# Fitting a helical minibinder to the transport protein particle 20 kDa subunit

This site posed a problem of mixed chemistry. On the transport protein particle 20 kDa subunit of Schizosaccharomyces pombe, leucines, isoleucines and phenylalanines from helix and strand lie among histidines, serines and acidic side chains. A binder had to cover the oily surface without stranding the polar groups away from water.

Target sequence: MTAYAAIIGTKDNPVYELEMGPINEKLDRSLNSHLNQFIVHSSLDIVDQLQWTSNAFYMKTIDQFHEMYISAYVTPSNMRFMLLHQNQSADNIKLFFQELHELYIKTLMSPFYQPNQPIRSQAFDLKVRSIARRYL

Starting minibinder, 71 residues: GAAAERARQQRLVRAYIEIGIEIMRSTRRATLQRLGRRQEAVAAQMSDDELHQDLIAHGRNHLARKLRRAN

Co-folded model of the target and the binder:
Amino acid sequence: MTAYAAIIGTKDNPVYELEMGPINEKLDRSLNSHLNQFIVHSSLDIVDQLQWTSNAFYMKTIDQFHEMYISAYVTPSNMRFMLLHQNQSADNIKLFFQELHELYIKTLMSPFYQPNQPIRSQAFDLKVRSIARRYL
Amino acid sequence: GAAAERARQQRLVRAYIEIGIEIMRSTRRATLQRLGRRQEAVAAQMSDDELHQDLIAHGRNHLARKLRRAN
Repeated sequence: MTAYAAIIGTKDNPVYELEMGPINEKLDRSLNSHLNQFIVHSSLDIVDQLQWTSNAFYMKTIDQFHEMYISAYVTPSNMRFMLLHQNQSADNIKLFFQELHELYIKTLMSPFYQPNQPIRSQAFDLKVRSIARRYL
Repeated sequence: GAAAERARQQRLVRAYIEIGIEIMRSTRRATLQRLGRRQEAVAAQMSDDELHQDLIAHGRNHLARKLRRAN
């Protein structure tokens, strides 16, 4: 299973990233990571444009790259949740984003977390991986 | 040899992506046009591998969107 998930802050900064498998096994690990970052982050302009035409959080699939698809979910505070995936079901992706959103909200409730900063919690990372395995 | 060509192609892919990241950070038309020319020079040396061609198509679409909004 190959997937890449990111939580992207209001200044287009990465707040959290998760890589599960390579886009292409012939590329080295560093290059696969750069590819994930470029493909997903370069698609943010599509998400931002779509926000002006929709009041839904879940934007569904907004772009395609190679044999992968890019889906997006935008919170009221303009945090962008991005997922590069192998054409998983729209219902499963929506559930993934909804649970990720709940987890993100719990992180915001912590007095030790400063909004728009990297989430470095191992507990958070393990929970996101668990959610990804459940739905993706 | 085949291994050397594979390594060269990976360096080209890396260069293409790195220029793409610079494009992401840019808003000025002149800068975007210069970076786009650099990306095309790299693309001209990239193989016809399907991933490479899909990356080039993605980068071209991204640059086109940036240019429509450029200062």

The binder faced the site with helices 1 and 3. None of these designs was made or assayed, so every structure and outcome is a prediction. Each variant was built on the running best and compared with it.

## 1. L51F

Binder Leu51, on helix 3, lay against target Asn24, Leu27, Leu35, Phe65 and His66. Phenylalanine was predicted to be harmless but no better, and was not kept. The ring reached the same residues, suggesting room for extra bulk but little reward for it.

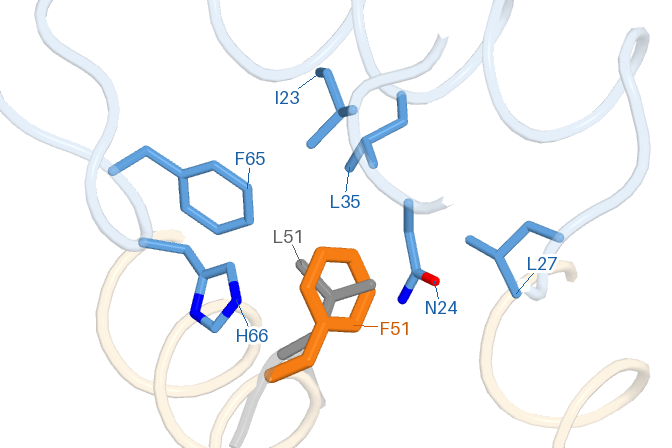
L51F near target Leu27, Leu35, Phe65 and His66, with the old side chain gray, the new one orange and target residues blue. Dashes in these pictures mark polar contacts in a single prediction; the text goes by what most predictions agree on, which may be fewer bonds.

## 2. D54L+L55I+G59M

On binder helix 3, Asp54 hydrogen-bonded to target His66, Leu55 touched target Leu35, Phe38 and Phe65, and Gly59 grazed Phe38. The combination was computed to be unfavorable. Ile55 kept the same partners and Met59 reached Phe38, but Leu54 could not form the hydrogen bond. That is one plausible cost, although the mutations were not separated.

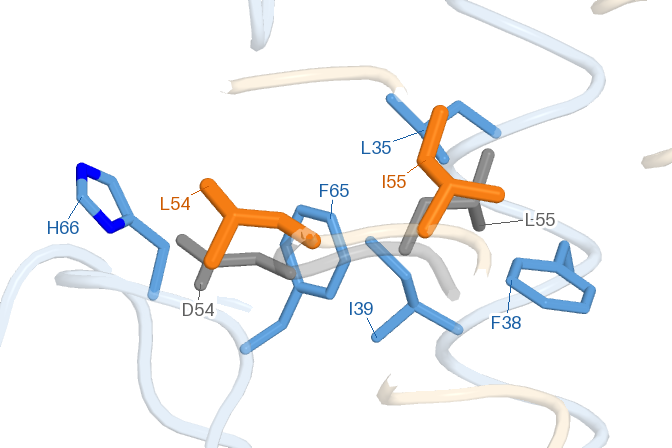
L55I and D54L beside target Leu35, Phe38, Phe65 and His66.

## 3. R14K+R28D+E50P

Binder Arg14 formed a salt bridge with target Asp28 and touched Leu31. The binder's Arg28, in a loop, had no steady partner, while its Glu50 met target His66 near Glu67. Together the mutations gave a predicted loss. Lys14 kept Leu31 without the salt bridge, the new aspartate made no lasting contact, and Pro50 only skimmed His66. Any of them could have contributed.

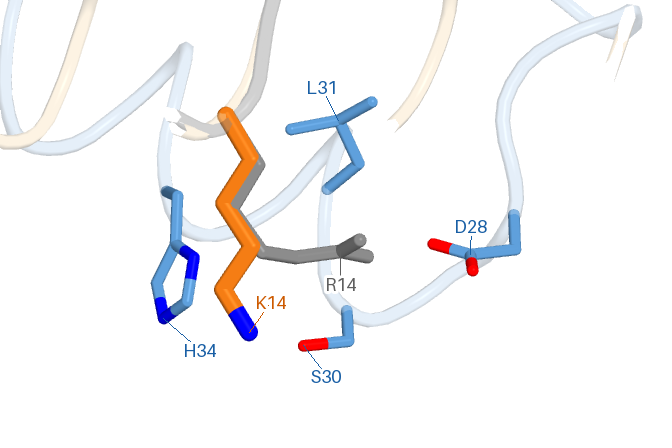
R14K with target Asp28, Ser30, Leu31 and His34.

## 4. R14K+H52N+H58F

Binder Arg14, the partner of target Asp28 and Leu31, changed again, now with His52, which had no steady target contact, and His58, which lay against target Phe38, Ile39 and Phe65 and hydrogen-bonded to Ser42. This set was predicted to be helpful and became the running best.

Phe58 kept those neighbors without the hydrogen bond, Lys14 touched only Leu31, and Asn52 stayed off the interface. A nonpolar ring probably suited the oily surroundings of position 58 better than histidine, which is costly to strip of water, but no mutation can be credited alone.

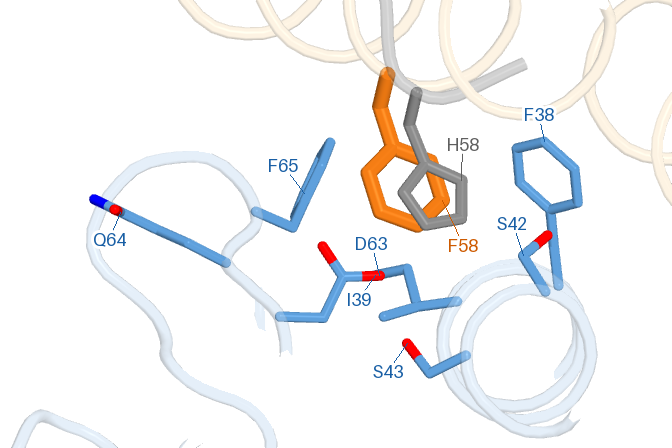
H58F among target Phe38, Ile39, Ser42 and Phe65.

## 5. Q10W

Binder Gln10, on helix 1, hydrogen-bonded to the backbone of target Lys26. Tryptophan was predicted to be harmful. It traded that bond for contact with target Leu31, and several other contacts shifted, perhaps because the large ring altered how the helix sat.

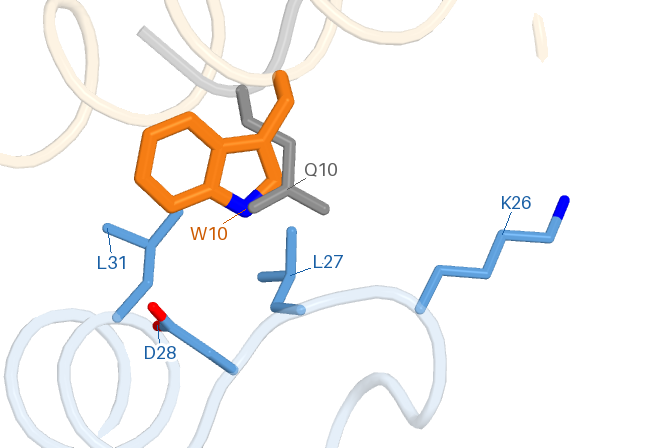
Q10W beside target Lys26, Leu27, Asp28 and Leu31.

## 6. K14M

Methionine replaced binder Lys14, which rested on target Leu31. The result was a predicted loss, even though Met14 touched target Ser30 and His34 as well as Leu31. Lysine's positive charge may have been useful near target Asp28 even without a steady salt bridge.

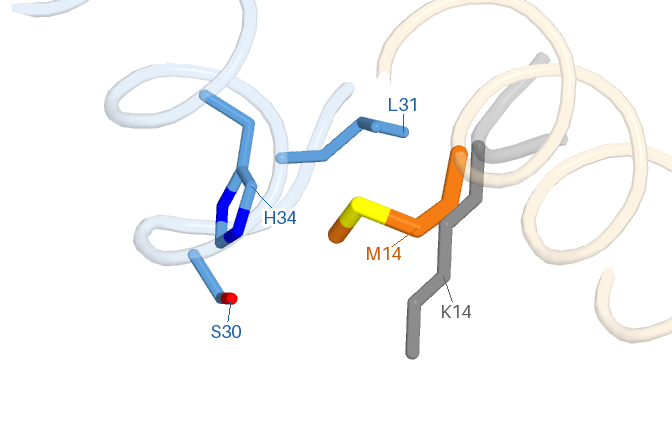
K14M with target Ser30, Leu31 and His34.

## 7. Q39M

Binder Gln39, on helix 2, had no lasting contact with the target. The mutation was computed to be slightly unfavorable. Methionine made none either, and a salt bridge appeared between binder Asp49 and target Lys26, so the contacts do not explain the result.

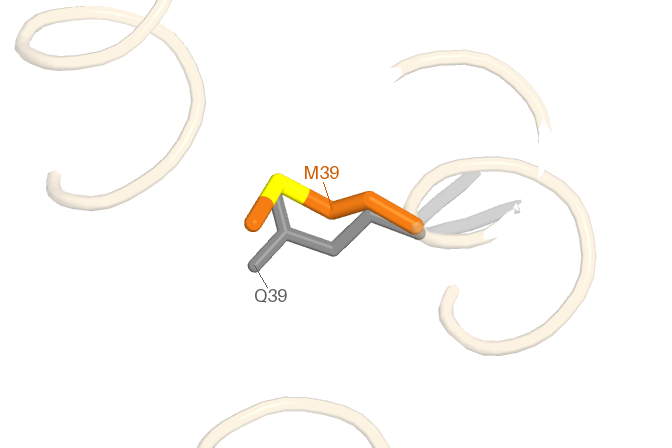
Q39M, with no target residue near enough to draw.

## 8. G20Y+M24Q+L51T

Binder Gly20 grazed target Phe38, Met24 covered target Phe38, His41 and Ser42, and Leu51 met target Asn24, Phe65 and His66. The predicted loss was large. The binder could no longer be placed reliably, leaving no new contacts to read. Tyrosine may have crowded Phe38, or the polar replacements may have weakened the nonpolar face on both helices.

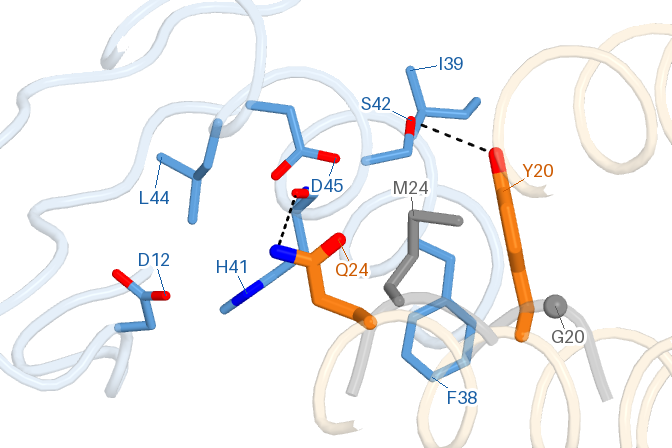
M24Q and G20Y with target Phe38, Ile39, His41 and Ser42.

## 9. R65V

Binder Arg65, toward the end of helix 3, leaned on target Ile46. Valine was computed to be unfavorable. It had no steady partner, and the salt bridge from binder Arg69 to target Asp45 also disappeared. Both reach and positive charge probably mattered at this acidic edge.

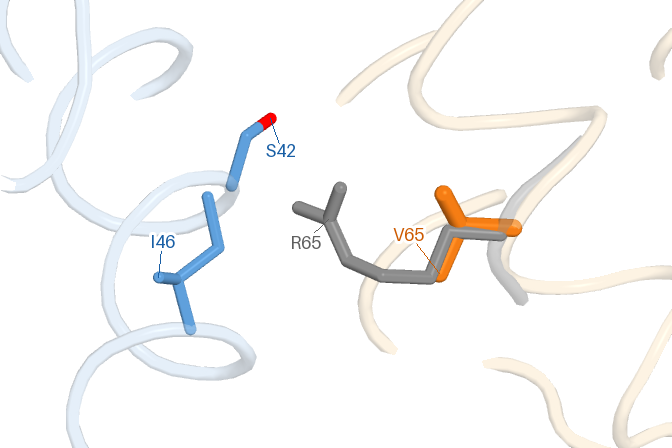
R65V near target Ser42 and Ile46.

## 10. Q10I

Isoleucine took the place of binder Gln10, hydrogen-bond partner of the target's Lys26 backbone. It was computed to be neutral and was not carried forward. Ile10 only brushed target Lys26, Leu27 and Leu31. The bond thus seemed dispensable, which points to bulk as tryptophan's problem.

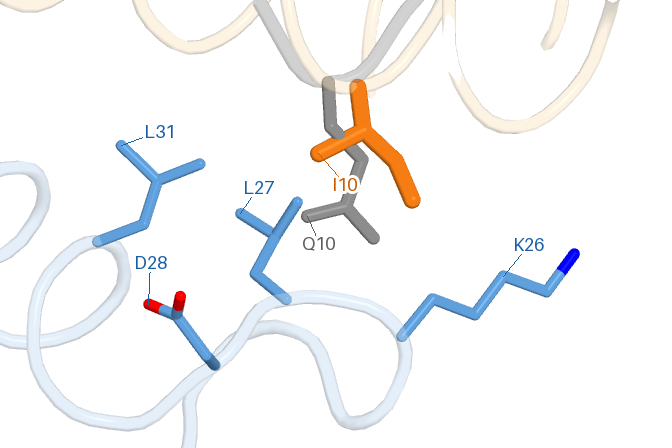
Q10I beside target Lys26, Leu27, Asp28 and Leu31.

## 11. K14I

Binder Lys14, lying against target Leu31, became isoleucine. This was predicted to be very harmful. Ile14 touched target His34 instead, and binder Ile17 also lost Leu31. Like methionine, isoleucine removed the charge, and its branching close to the backbone may have added a poor fit.

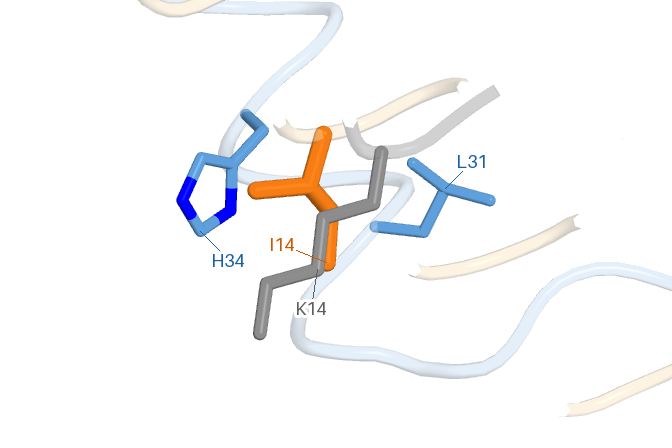
K14I with target Leu31 and His34.

## 12. D54E

Binder Asp54 touched and hydrogen-bonded to target His66. Lengthening it by a methylene brought a predicted loss. Glu54 kept the charge but only skimmed target Phe65 and His66, suggesting that the bond depended on precise placement of the carboxylate.

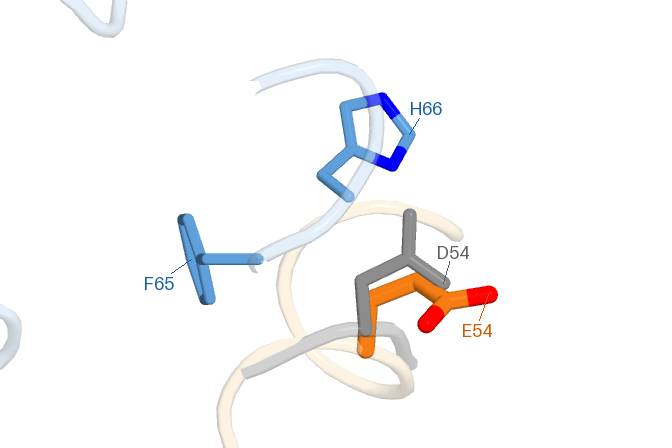
D54E beside target Phe65 and His66.

## 13. E22A

Binder Glu22, on helix 1, had no regular partner on the target. Alanine was predicted to be harmful. It too stayed clear of the target, and the small contact shifts elsewhere offer no clear explanation.

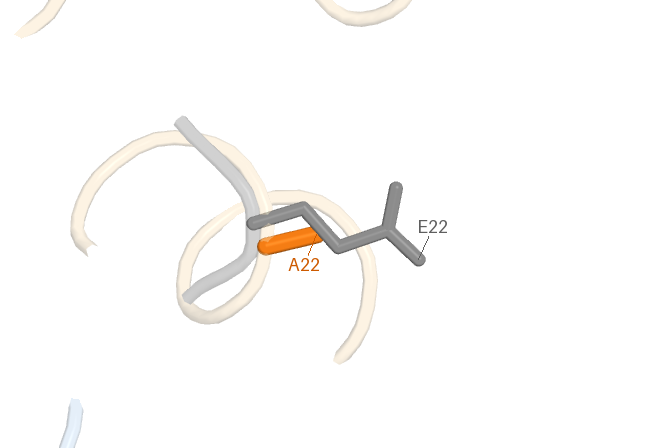
E22A, with no target residue within drawing range.

## 14. L55F

Binder Leu55 sat against target Phe38 and Phe65. Phenylalanine here was computed to be strongly unfavorable. It kept both and added target Leu35, but helix 1 contacts rearranged, with binder Val13 leaving target Leu31 and binder Ile21 leaving Phe38. The ring probably acted as a wedge in a space already filled.

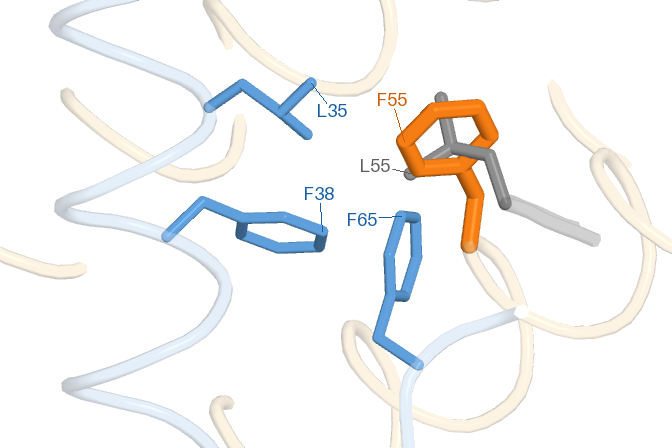
L55F among target Leu35, Phe38 and Phe65.

## 15. I21F

Binder Ile21, on helix 1, touched target Phe38. The mutation gave a predicted gain and joined the running best. Phe21 retained Phe38 and extended to target Gln37, while binder Gln10 gained a hydrogen bond to the target's Asp28 backbone. The broad ring likely covered this part of the target helix more fully.

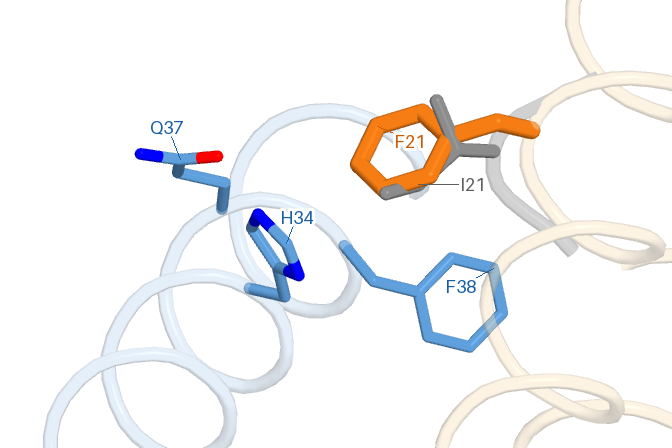
I21F with target His34, Gln37 and Phe38.

## 16. M24I

Binder Met24 spanned target Phe38, His41 and Ser42. Isoleucine was predicted to be slightly helpful and was kept. The contacts were unchanged, so they do not explain it; possibly the stiffer side chain had less freedom to lose on binding.

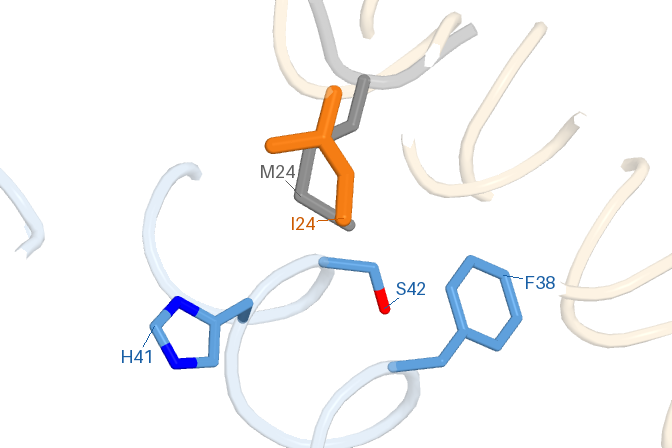
M24I beside target Phe38, His41 and Ser42.

## 17. F58W

By now binder Phe58 lay against target Ile39, Phe65 and Ile70. Tryptophan gave neither a predicted gain nor a loss, and phenylalanine stayed. Trp58 additionally reached target Phe38, Ser43 and Asp63 and hydrogen-bonded to Ser42. The cost of burying polar groups may have offset the wider contact.

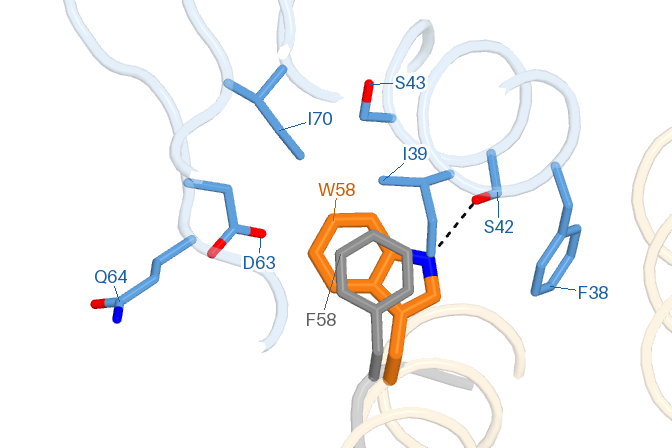
F58W among target Phe38, Ile39, Ser42, Asp63 and Ile70.

## 18. E50P

Binder Glu50 touched target His66, close to the like charge of target Glu67. Proline was predicted to be harmless, without a gain, and was not adopted. It removed the repulsion but nearly lost His66, effects that may have canceled. This hints that the loss in variant 3 came from its other mutations, although the background differed.

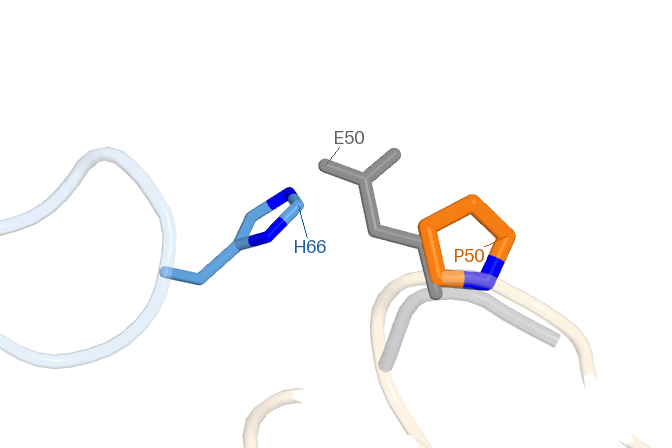
E50P beside target His66.

## 19. F21I+L51F+H62L

Binder Phe21 covered target Gln37 and Phe38, Leu51 met target Asn24, Leu27, Phe65 and His66, and His62 touched target Ser42. The set was computed to be neutral, leaving the running best unchanged. On the target, Ile21 now met His34, Phe51 exchanged Leu27 for Leu35, and Leu62 added Phe38 and His41. Leu62 might have compensated for losing the ring at position 21, but it was never tried alone.

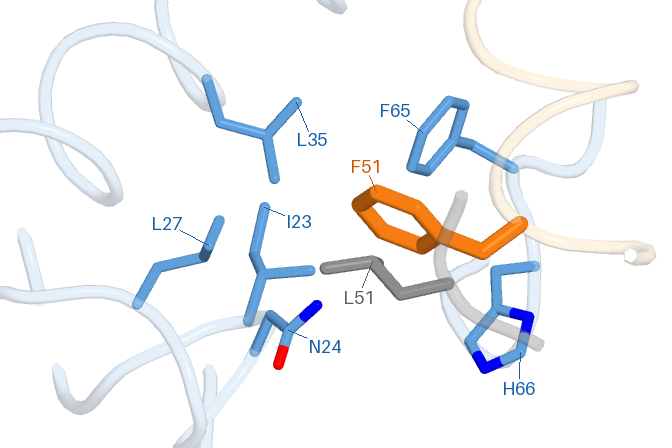
L51F near target Asn24, Leu35, Phe65 and His66.

## The resulting design

The best design overall was variant 16, carrying R14K+I21F+M24I+H52N+H58F. It showed a large predicted gain over the start, with a confidently modelled interface.

Final sequence: GAAAERARQQRLVKAYIEIGFEIIRSTRRATLQRLGRRQEAVAAQMSDDELNQDLIAFGRNHLARKLRRAN

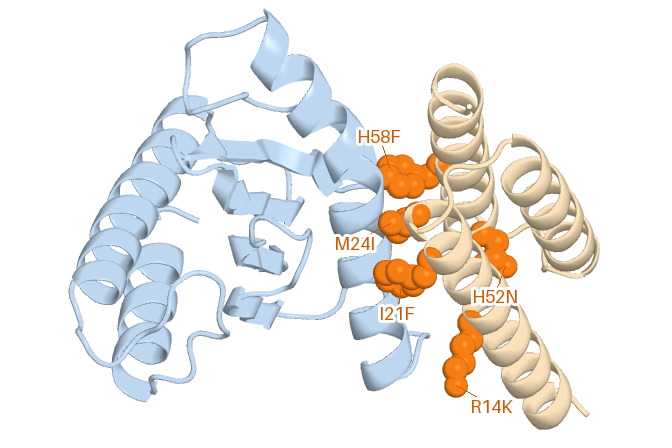
The final complex, with the target pale blue, the binder pale orange and side chains that differ from the start as orange spheres.

## What this target wants from a binder

The predictions favored a fitted nonpolar face over target Leu35, Phe38, Ile39 and Phe65. In the best binder it came from Ile17, Phe21 and Ile24 on helix 1 and Leu51, Leu55 and Phe58 on helix 3. Size preferences were local: position 21 favored a ring, 24 slightly preferred isoleucine to methionine, 51 accepted leucine or phenylalanine, 58 accepted phenylalanine or tryptophan, and 55 strongly preferred leucine to phenylalanine.

Around that face, the predictions favored lysine over nonpolar residues at binder position 14, near target Asp28 and Leu31, a short aspartate at 54 for target His66, and a long arginine at 65 near target Asp45 and Ile46.

They argued against tryptophan at binder position 10, alanine at 22, and bulk at 20 combined with polar residues at 24 and 51. Touching more of the target did not by itself improve predicted binding, which appeared to depend on matching shape and charge at each position.